Tuning a minibinder against a pear agglutinin domain

The target is an agglutinin domain-containing protein from Pyrus ussuriensis x Pyrus communis: MATTLSSPFKWKSNNKRYLRLHGGEIRNQDGILEFTREDSSLIFTKEISQNYSECVNQIEWFHKHSEANCYLKVEQKEEGWLIVATAHTPNDDKDDENCTLFTPEKPDIVKPNTFRIRHAQNNLYLRPQKLEQYGLDAALCAVSSKPDDTGEVDVFTITGS

The starting minibinder, which serves as the first template, is: MHLLLLFFLYYFGDVDAADDAAFAAAFEEFLREGKFPEKVVAILRREYEEYREEYRRAVRARQ

The predicted pose of the binder on its target:
Amino acid sequence: MATTLSSPFKWKSNNKRYLRLHGGEIRNQDGILEFTREDSSLIFTKEISQNYSECVNQIEWFHKHSEANCYLKVEQKEEGWLIVATAHTPNDDKDDENCTLFTPEKPDIVKPNTFRIRHAQNNLYLRPQKLEQYGLDAALCAVSSKPDDTGEVDVFTITGS
Amino acid sequence: MHLLLLFFLYYFGDVDAADDAAFAAAFEEFLREGKFPEKVVAILRREYEEYREEYRRAVRARQ
């Protein structure tokens, strides 16, 4: 059995920036994602649950503007692991660097719309990160092996539009 | 609370956890819409009750 979430939603950082595809409406760009002050970014998500004998939540992210399904994956850069929406097919192999699975977790029992998210292959927590080499103030990156309990920079708010 | 995360991701946090009746109604609708196998429903119901107990404790602890 698989569960699919296919409605528009907003993905916000803890400092209330909105995740969007870098370059706005320009298609087939580098797939880079960034948090901006503009309240206009919608990212469709698809969650795939493995059936019956395994309880694995799979989060697959699609590019909003092309009807083409581009799943989120990591790309290694000199400054760490950048999240990009460039995978044309899903990859559920957690031993593969190109894995498109992400593992959500609940950072606060009383706030049901907040999540921390790890890449399923490397188990690094996602957070906004400045990538000066690419001129990005707040790219989405897989950075830390431990949750940020103090700054909560790795806590996201996900709401329907 | 492993499978129960499906419920939270399904509703994107639109459900008020402080409203017991509304939250329970949303969970029952999630179960109905999901058409899960009987054993999955049993796991989800167990995790739901465990979550509600932990939620109540956490809210009291913050008062």
């Amino acid at each position: 059995m698989a569960t699919t979430l296919s409605s528009p939603f907003k993905w916000k950082s803890n400092n209330k920036r909105y995740l969007r595809l870098h370059g706005g409406e320009i298609r087939n760009q580098d797939g880079i994602l960034e948090f901006t002050r503009e309240d206009s970014s919608l990212i469709f998500t698809k969650e795939i649950s493995q059936n019956y004998s395994e309880c694995v939540n799979q989060i697959e992210w699609f590019h909003k503007h092309s009807e083409a399904n581009c799943y989120l994956k990591v790309e290694q850069k000199e400054e760490g692991w950048l999240i990009v929406a460039t995978a044309h097919t899903p990859n559920d192999d957690k031993d593969d660097e190109n894995c498109t699975l992400f593992t959500p977790e609940k950072p606060d029992i009383v706030k049901p719309n907040t999540f921390r998210i790890r890449h399923a292959q490397n188990n690094l927590y996602l957070r906004p990160q400045k990538l000066e080499q690419y001129g990005l103030d707040a790219a989405l990156c897989a950075v830390s092996s431990k949750p940020d309990d103090t700054g909560e920079v790795d806590v996201f708010t996900i709401t329907g539009s | 609370m492993h499978l129960l995360l499906l419920f939270f991701l399904y509703y994107f946090g639109d459900v008020d956890a402080a409203d017991d009746a509304a939250f329970a109604a949303a969970f029952e609708e999630f179960l109905r819409e999901g058409k899960f196998p009987e054993k999955v429903v049993a796991i989800l119901r167990r995790e739901y009750e465990e979550y509600r107990e932990e939620y109540r404790r956490a809210v009291r602890a913050r008062q």

Every structure and binding effect described here is computed, and none has been tested by experiment.

What does p.His2Pro do at the start of the binder's first helix? The variant ranks about level with the template, which stays. His2 lies against target Cys55 and hydrogen-bonds through its backbone to target Asn57, whereas Pro2 only grazes Cys55. Binder Met1 picks up target Lys106, so the lost contacts may be either minor or offset.

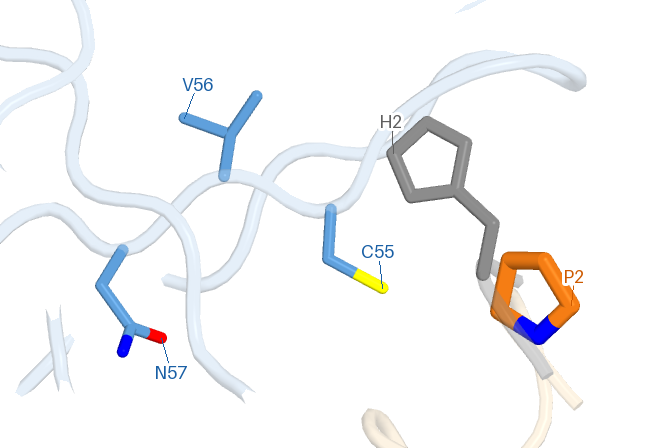
The p.His2Pro substitution near target Cys55, Val56 and Asn57, with the old side chain gray, the new one orange and target residues blue. The close-ups each come from a single predicted structure, whose polar contacts are dashed; a bond that most other predictions lack is treated as absent in the text.

Does the smaller side chain of p.Phe36Leu matter in a binder loop? Predicted binding hardly changes, and the template is kept. Phe36 has no lasting contact with the target and Leu36 merely brushes target Tyr52, so little seems to be at stake.

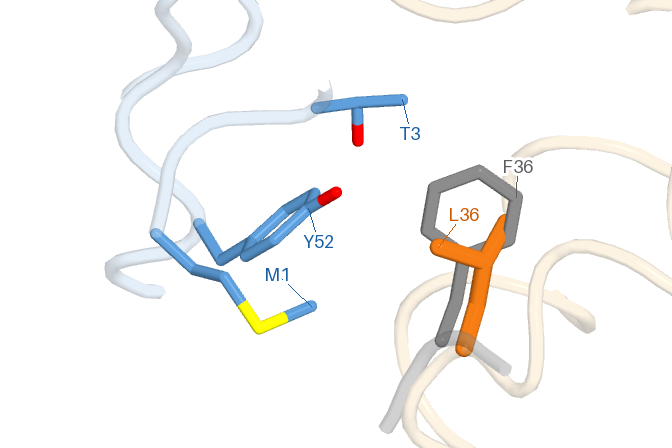
The p.Phe36Leu substitution with target Met1, Thr3 and Tyr52.

How does p.Glu54Asp, in the binder's third helix, compare? It scores about the same and is set aside. Glu54 rests on target Ile109, which the shorter aspartate scarcely reaches. Binder Ala58 now meets Ile109, perhaps making up the difference.

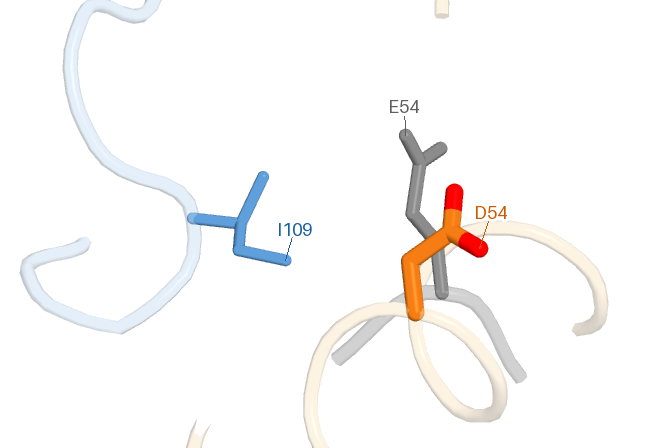
The p.Glu54Asp substitution beside target Ile109.

What follows from p.Phe12Pro, in the loop after the first helix? This variant ranks higher and becomes the template. Phe12 lies against target Phe9, Ile158 and Thr159, while Pro12 only skims target Gly160. Elsewhere, binder Tyr11 and Phe23 gain contact with target Pro112, and binder Phe30 with target Leu5. A smaller, more rigid residue may let the binder settle differently, giving up local packing for a better overall fit.

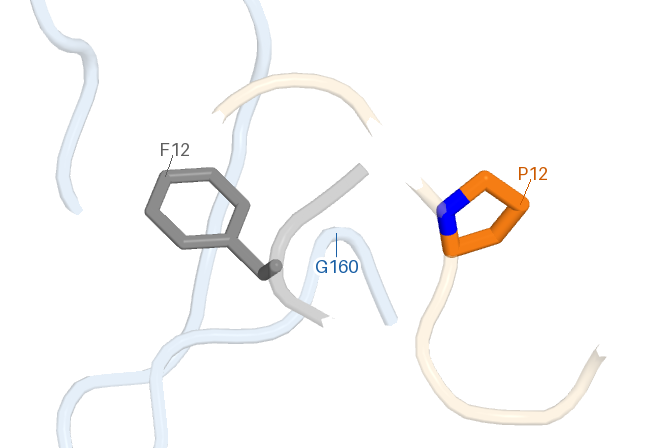
The p.Phe12Pro substitution near target Gly160, with the old binder laid onto the new pose.

Is removing a loop side chain with p.Lys35Gly of any consequence? The ranking is essentially unchanged, as is the template. Neither residue holds a steady contact with the target, which probably explains the tolerance.

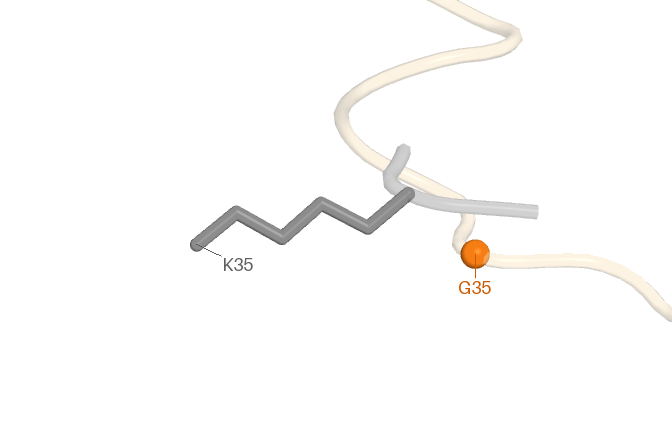
The p.Lys35Gly substitution, with no target residue close enough to draw.

What about enlarging an aromatic side chain in the third helix with p.Tyr55Trp? The variant is predicted to bind more tightly and takes over as the template. Tyr55 already sits against target Val110; Trp55 keeps that contact and adds a hydrogen bond to the valine's backbone. The indole plausibly suits this loop because it offers both a broad nonpolar face and an NH donor.

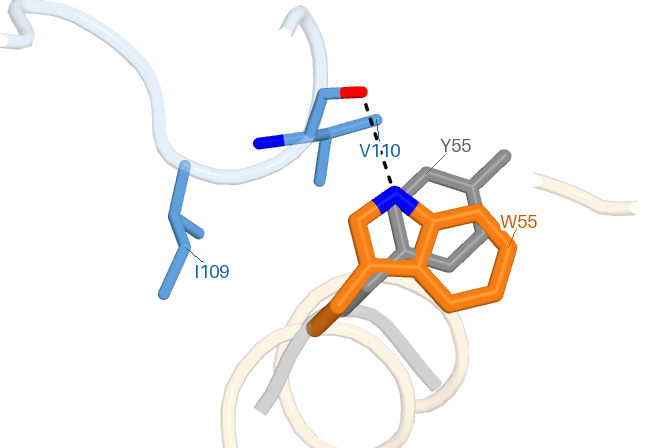
The p.Tyr55Trp substitution with target Ile109 and Val110.

How do p.Phe8Tyr in the first helix and p.Tyr11Phe in the following loop fare together? The pair scores below the template and is dropped. Tyr8 touches the same target residues as Phe8, namely Lys106, Pro112 and Phe115, but Phe11 loses the contact Tyr11 makes with Pro112. That loss could be responsible, as could a hydroxyl in the largely nonpolar surroundings of position 8. This variant cannot separate the two.

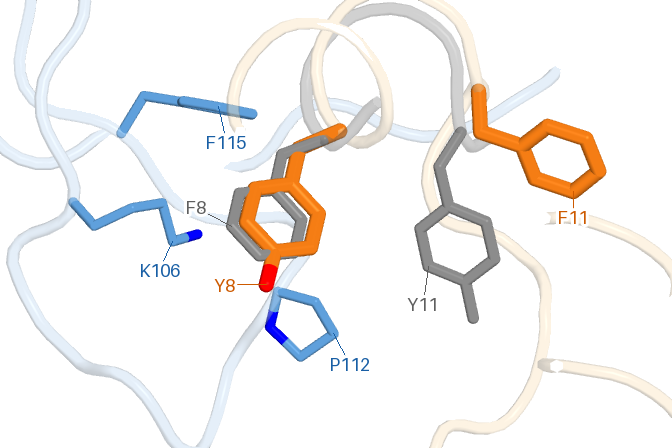
The p.Phe8Tyr and p.Tyr11Phe substitutions with target Lys106, Pro112 and Phe115.

What happens when p.Phe23Gln in the second helix accompanies p.Arg62Lys in the third? The result is a much poorer predicted binder, so the template stands. Polar Gln23 gives up the packing of Phe23 on target Pro112. Arg62 forms a salt bridge with target Asp108 and lies against target Val110, whereas Lys62, despite its equal charge, makes only glancing contact with either. Binder Tyr11 also leaves Pro112, and binder Tyr51 loses its hydrogen bond to the backbone of target Ile109. The hold on this whole target loop seems to loosen, though neither substitution can be blamed alone.

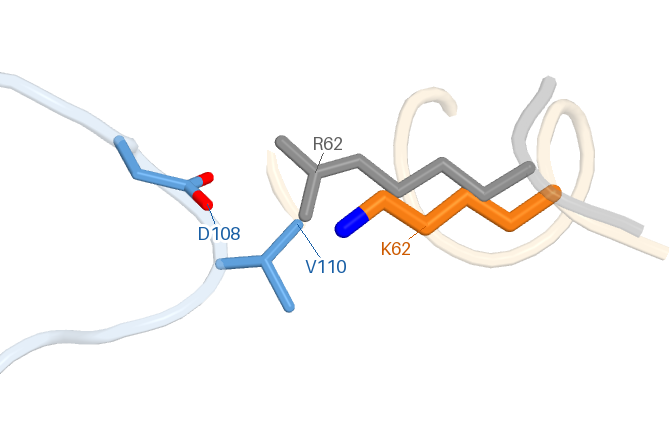
The p.Arg62Lys substitution with target Asp108 and Val110.

Does stiffening a binder loop with p.Ala17Pro change anything? It is expected neither to help nor to hurt, and is not adopted. Alanine and proline both rest against target Pro112, suggesting that either small nonpolar residue serves.

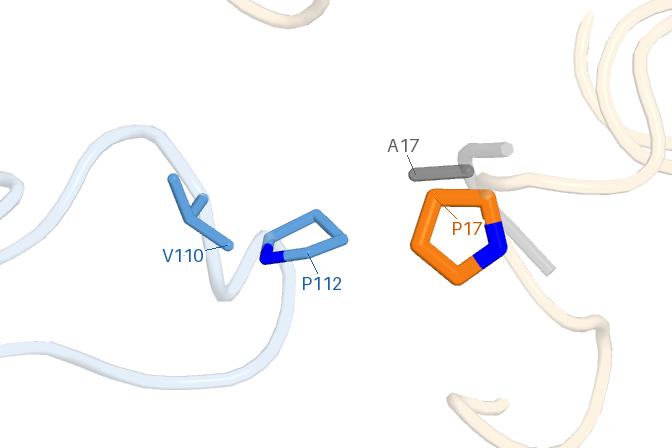
The p.Ala17Pro substitution near target Val110 and Pro112.

What is the effect of replacing a ring with an aliphatic chain in p.Phe8Leu? The variant ranks alongside the template, which is retained. Leu8 keeps target Phe115 but no longer packs against target Lys106 or Pro112. Apparently neither the ring nor those extra contacts are essential here.

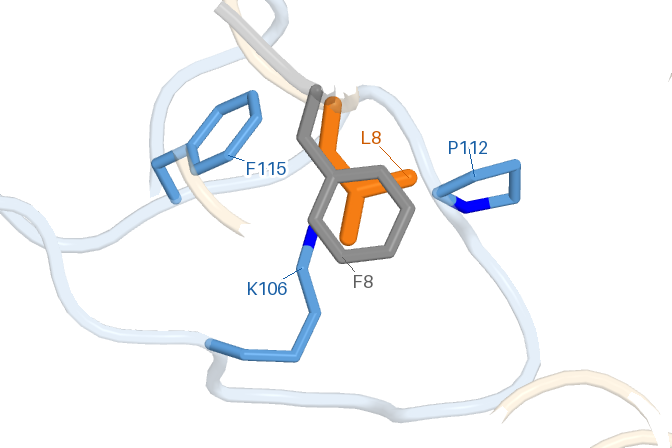
The p.Phe8Leu substitution with target Lys106, Pro112 and Phe115.

Would p.Tyr10Trp alter the first helix's contribution? It scores roughly even and is not carried forward. Both rings only brush target Lys46, so the added bulk appears to find nothing useful to cover.

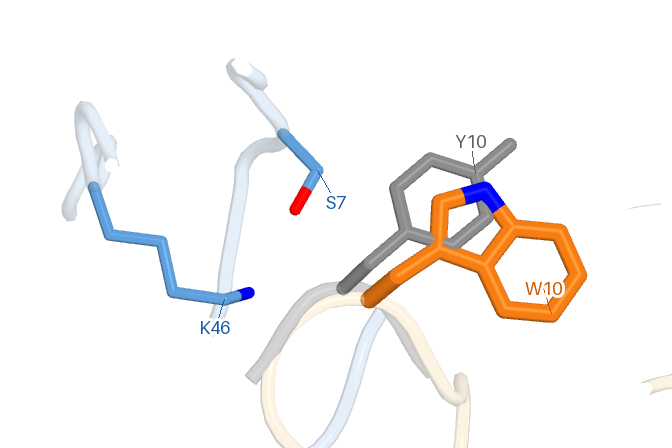
The p.Tyr10Trp substitution near target Ser7 and Lys46.

How does p.Phe8Ile compare with the template? It is predicted to bind more weakly and is discarded. Like Leu8, Ile8 keeps only target Phe115, so the contacts at this position do not explain the difference. Here, however, binder Phe23 also loses target Pro112. Isoleucine branches next to the backbone, which may fit the helix less comfortably and disturb nearby packing.

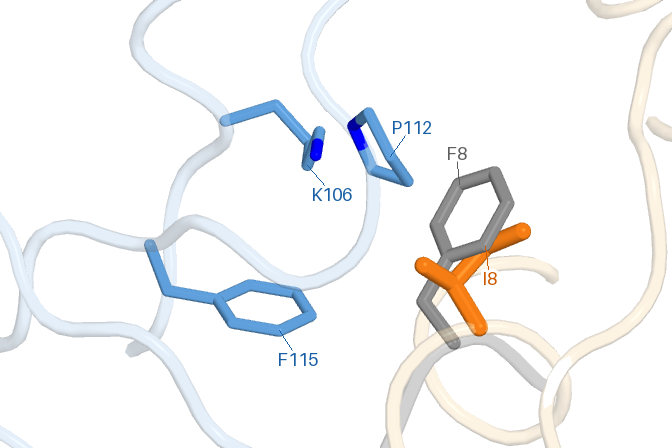
The p.Phe8Ile substitution with target Lys106, Pro112 and Phe115.

Where does p.Leu3Tyr, early in the first helix, leave the design? It ranks about where the template does, so nothing is replaced. Leu3 grazes target Tyr52 and Ser53, while Tyr3 lies against Tyr52 and hydrogen-bonds to its backbone. Meanwhile binder Leu9 loses target Trp61, which may cancel the gain.

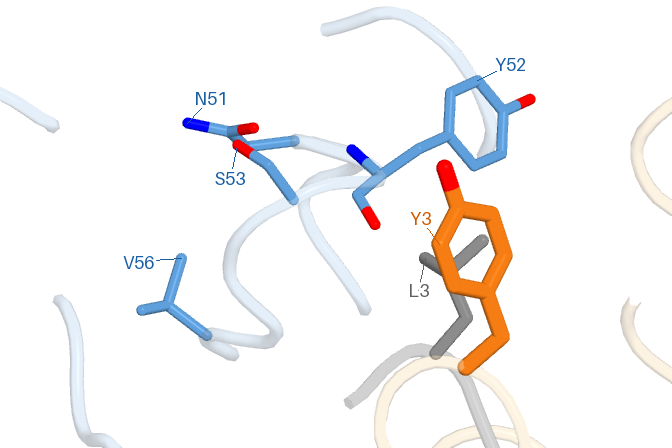
The p.Leu3Tyr substitution with target Asn51, Tyr52, Ser53 and Val56.

What comes of combining p.Ala58Lys and p.Arg62Tyr in the third helix? Together they are expected to hurt, and the template remains. Lys58 packs against target Ile109 and Val110, which Ala58 hardly reaches. Tyr62, though, makes no stable contact, forfeiting the arginine's salt bridge to target Asp108 and its packing on Val110. Binder Val59 loses Val110 too. Both variants that remove Arg62 rank lower, which suggests it matters, but each carries another substitution.

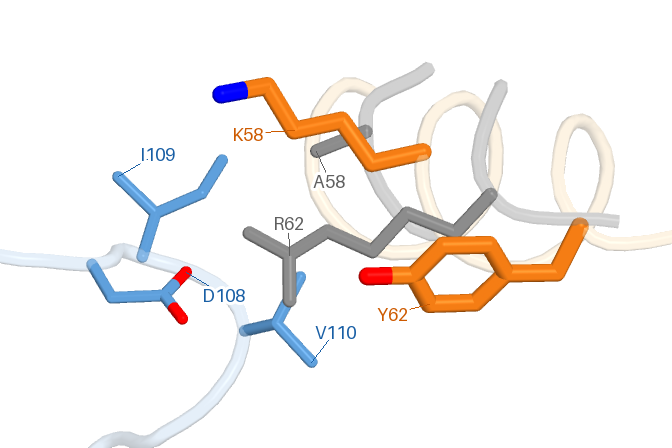
The p.Ala58Lys and p.Arg62Tyr substitutions with target Asp108, Ile109 and Val110.

How does the binder respond to p.Phe8Met with p.Tyr11Leu? The variant scores above the template and replaces it. Flexible, unbranched Met8 keeps target Pro112 and Phe115 while letting go of target Lys106. Leu11 preserves the packing of Tyr11 on Pro112, and its backbone now hydrogen-bonds to target Asn113 and to the backbone of target Gly160. Slimmer side chains may let the binder's main chain approach more closely, although the credit cannot be divided between them.

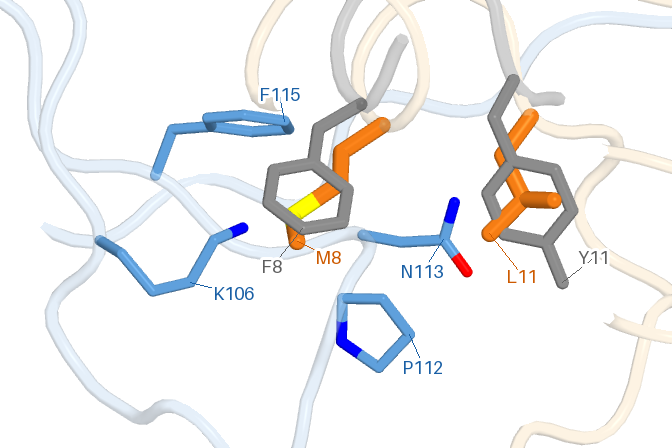
The p.Phe8Met and p.Tyr11Leu substitutions with target Lys106, Pro112, Asn113 and Phe115.

What if p.Tyr10Asp adds a charge while p.Glu54Val removes one? Predicted binding stays about the same, and the pair is not kept. Tyr10, which in this template lies against target Leu5, gives way to an aspartate that hydrogen-bonds to target Ser7 and forms a salt bridge with target Lys46. Val54 packs on target Ile109, as Glu54 does. The new polar contacts may only repay the lost packing and the cost of shedding water.

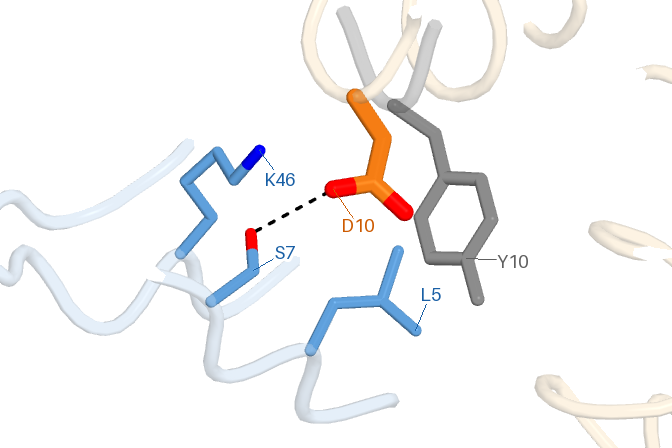
The p.Tyr10Asp substitution with target Leu5, Ser7 and Lys46.

How does shortening a third-helix side chain with p.Tyr51Thr turn out? It ranks lower, leaving the template in place. Tyr51 both packs against target Ile109 and hydrogen-bonds to its backbone, whereas Thr51 hardly reaches it. Threonine also has a hydroxyl, but presumably on too short a side chain to do the same job.

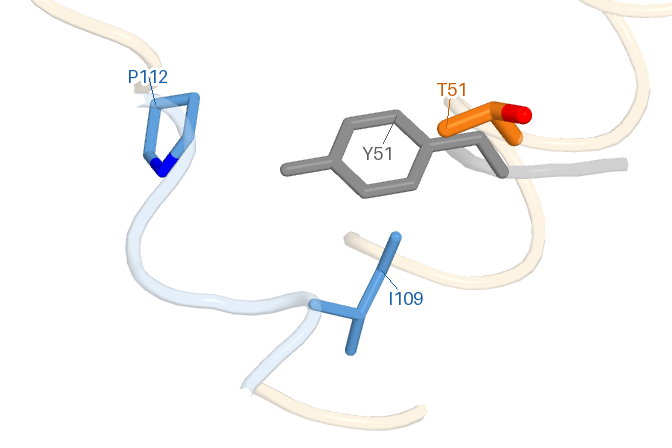
The p.Tyr51Thr substitution near target Ile109 and Pro112.

The best design carries p.Phe8Met, p.Tyr11Leu, p.Phe12Pro and p.Tyr55Trp. It ranks far higher than the starting minibinder, and its interface is modeled with confidence. Its sequence is: MHLLLLFMLYLPGDVDAADDAAFAAAFEEFLREGKFPEKVVAILRREYEEYREEWRRAVRARQ

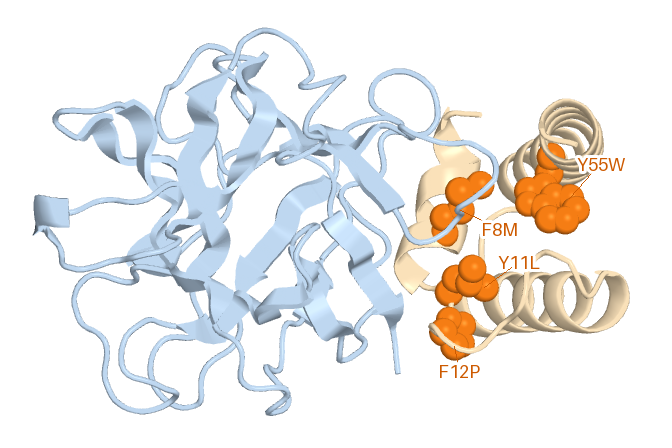
The whole final complex, with the target pale blue, the binder pale orange and side chains that differ from the start as orange spheres.

The predictions favor a nonpolar first helix, with binder Leu5, Leu6, Met8 and Leu9 covering a target surface that includes Ile48, Ile59, Trp61, Pro104, Phe115 and Ile158. Binder position 8 accepts phenylalanine or leucine, and methionine works alongside Leu11, whose backbone bonds to the target. Proline is preferred to phenylalanine at binder position 12.

They also favor a close hold on the target loop from Asp108 to Asn113. Binder Leu11, Ala17 and Phe23 supply nonpolar contact with target Pro112. Binder Tyr51 and Trp55 provide large rings that both pack and hydrogen-bond to the backbone of target Ile109 and Val110, and binder Arg62 pairs with target Asp108. Isoleucine at binder position 8 and threonine at 51 are best avoided, as, less certainly, is giving up Phe23 or Arg62. The substitutions tried at binder positions 2, 3, 10, 17, 35, 36 and 54 make little predicted difference, even where they add contacts.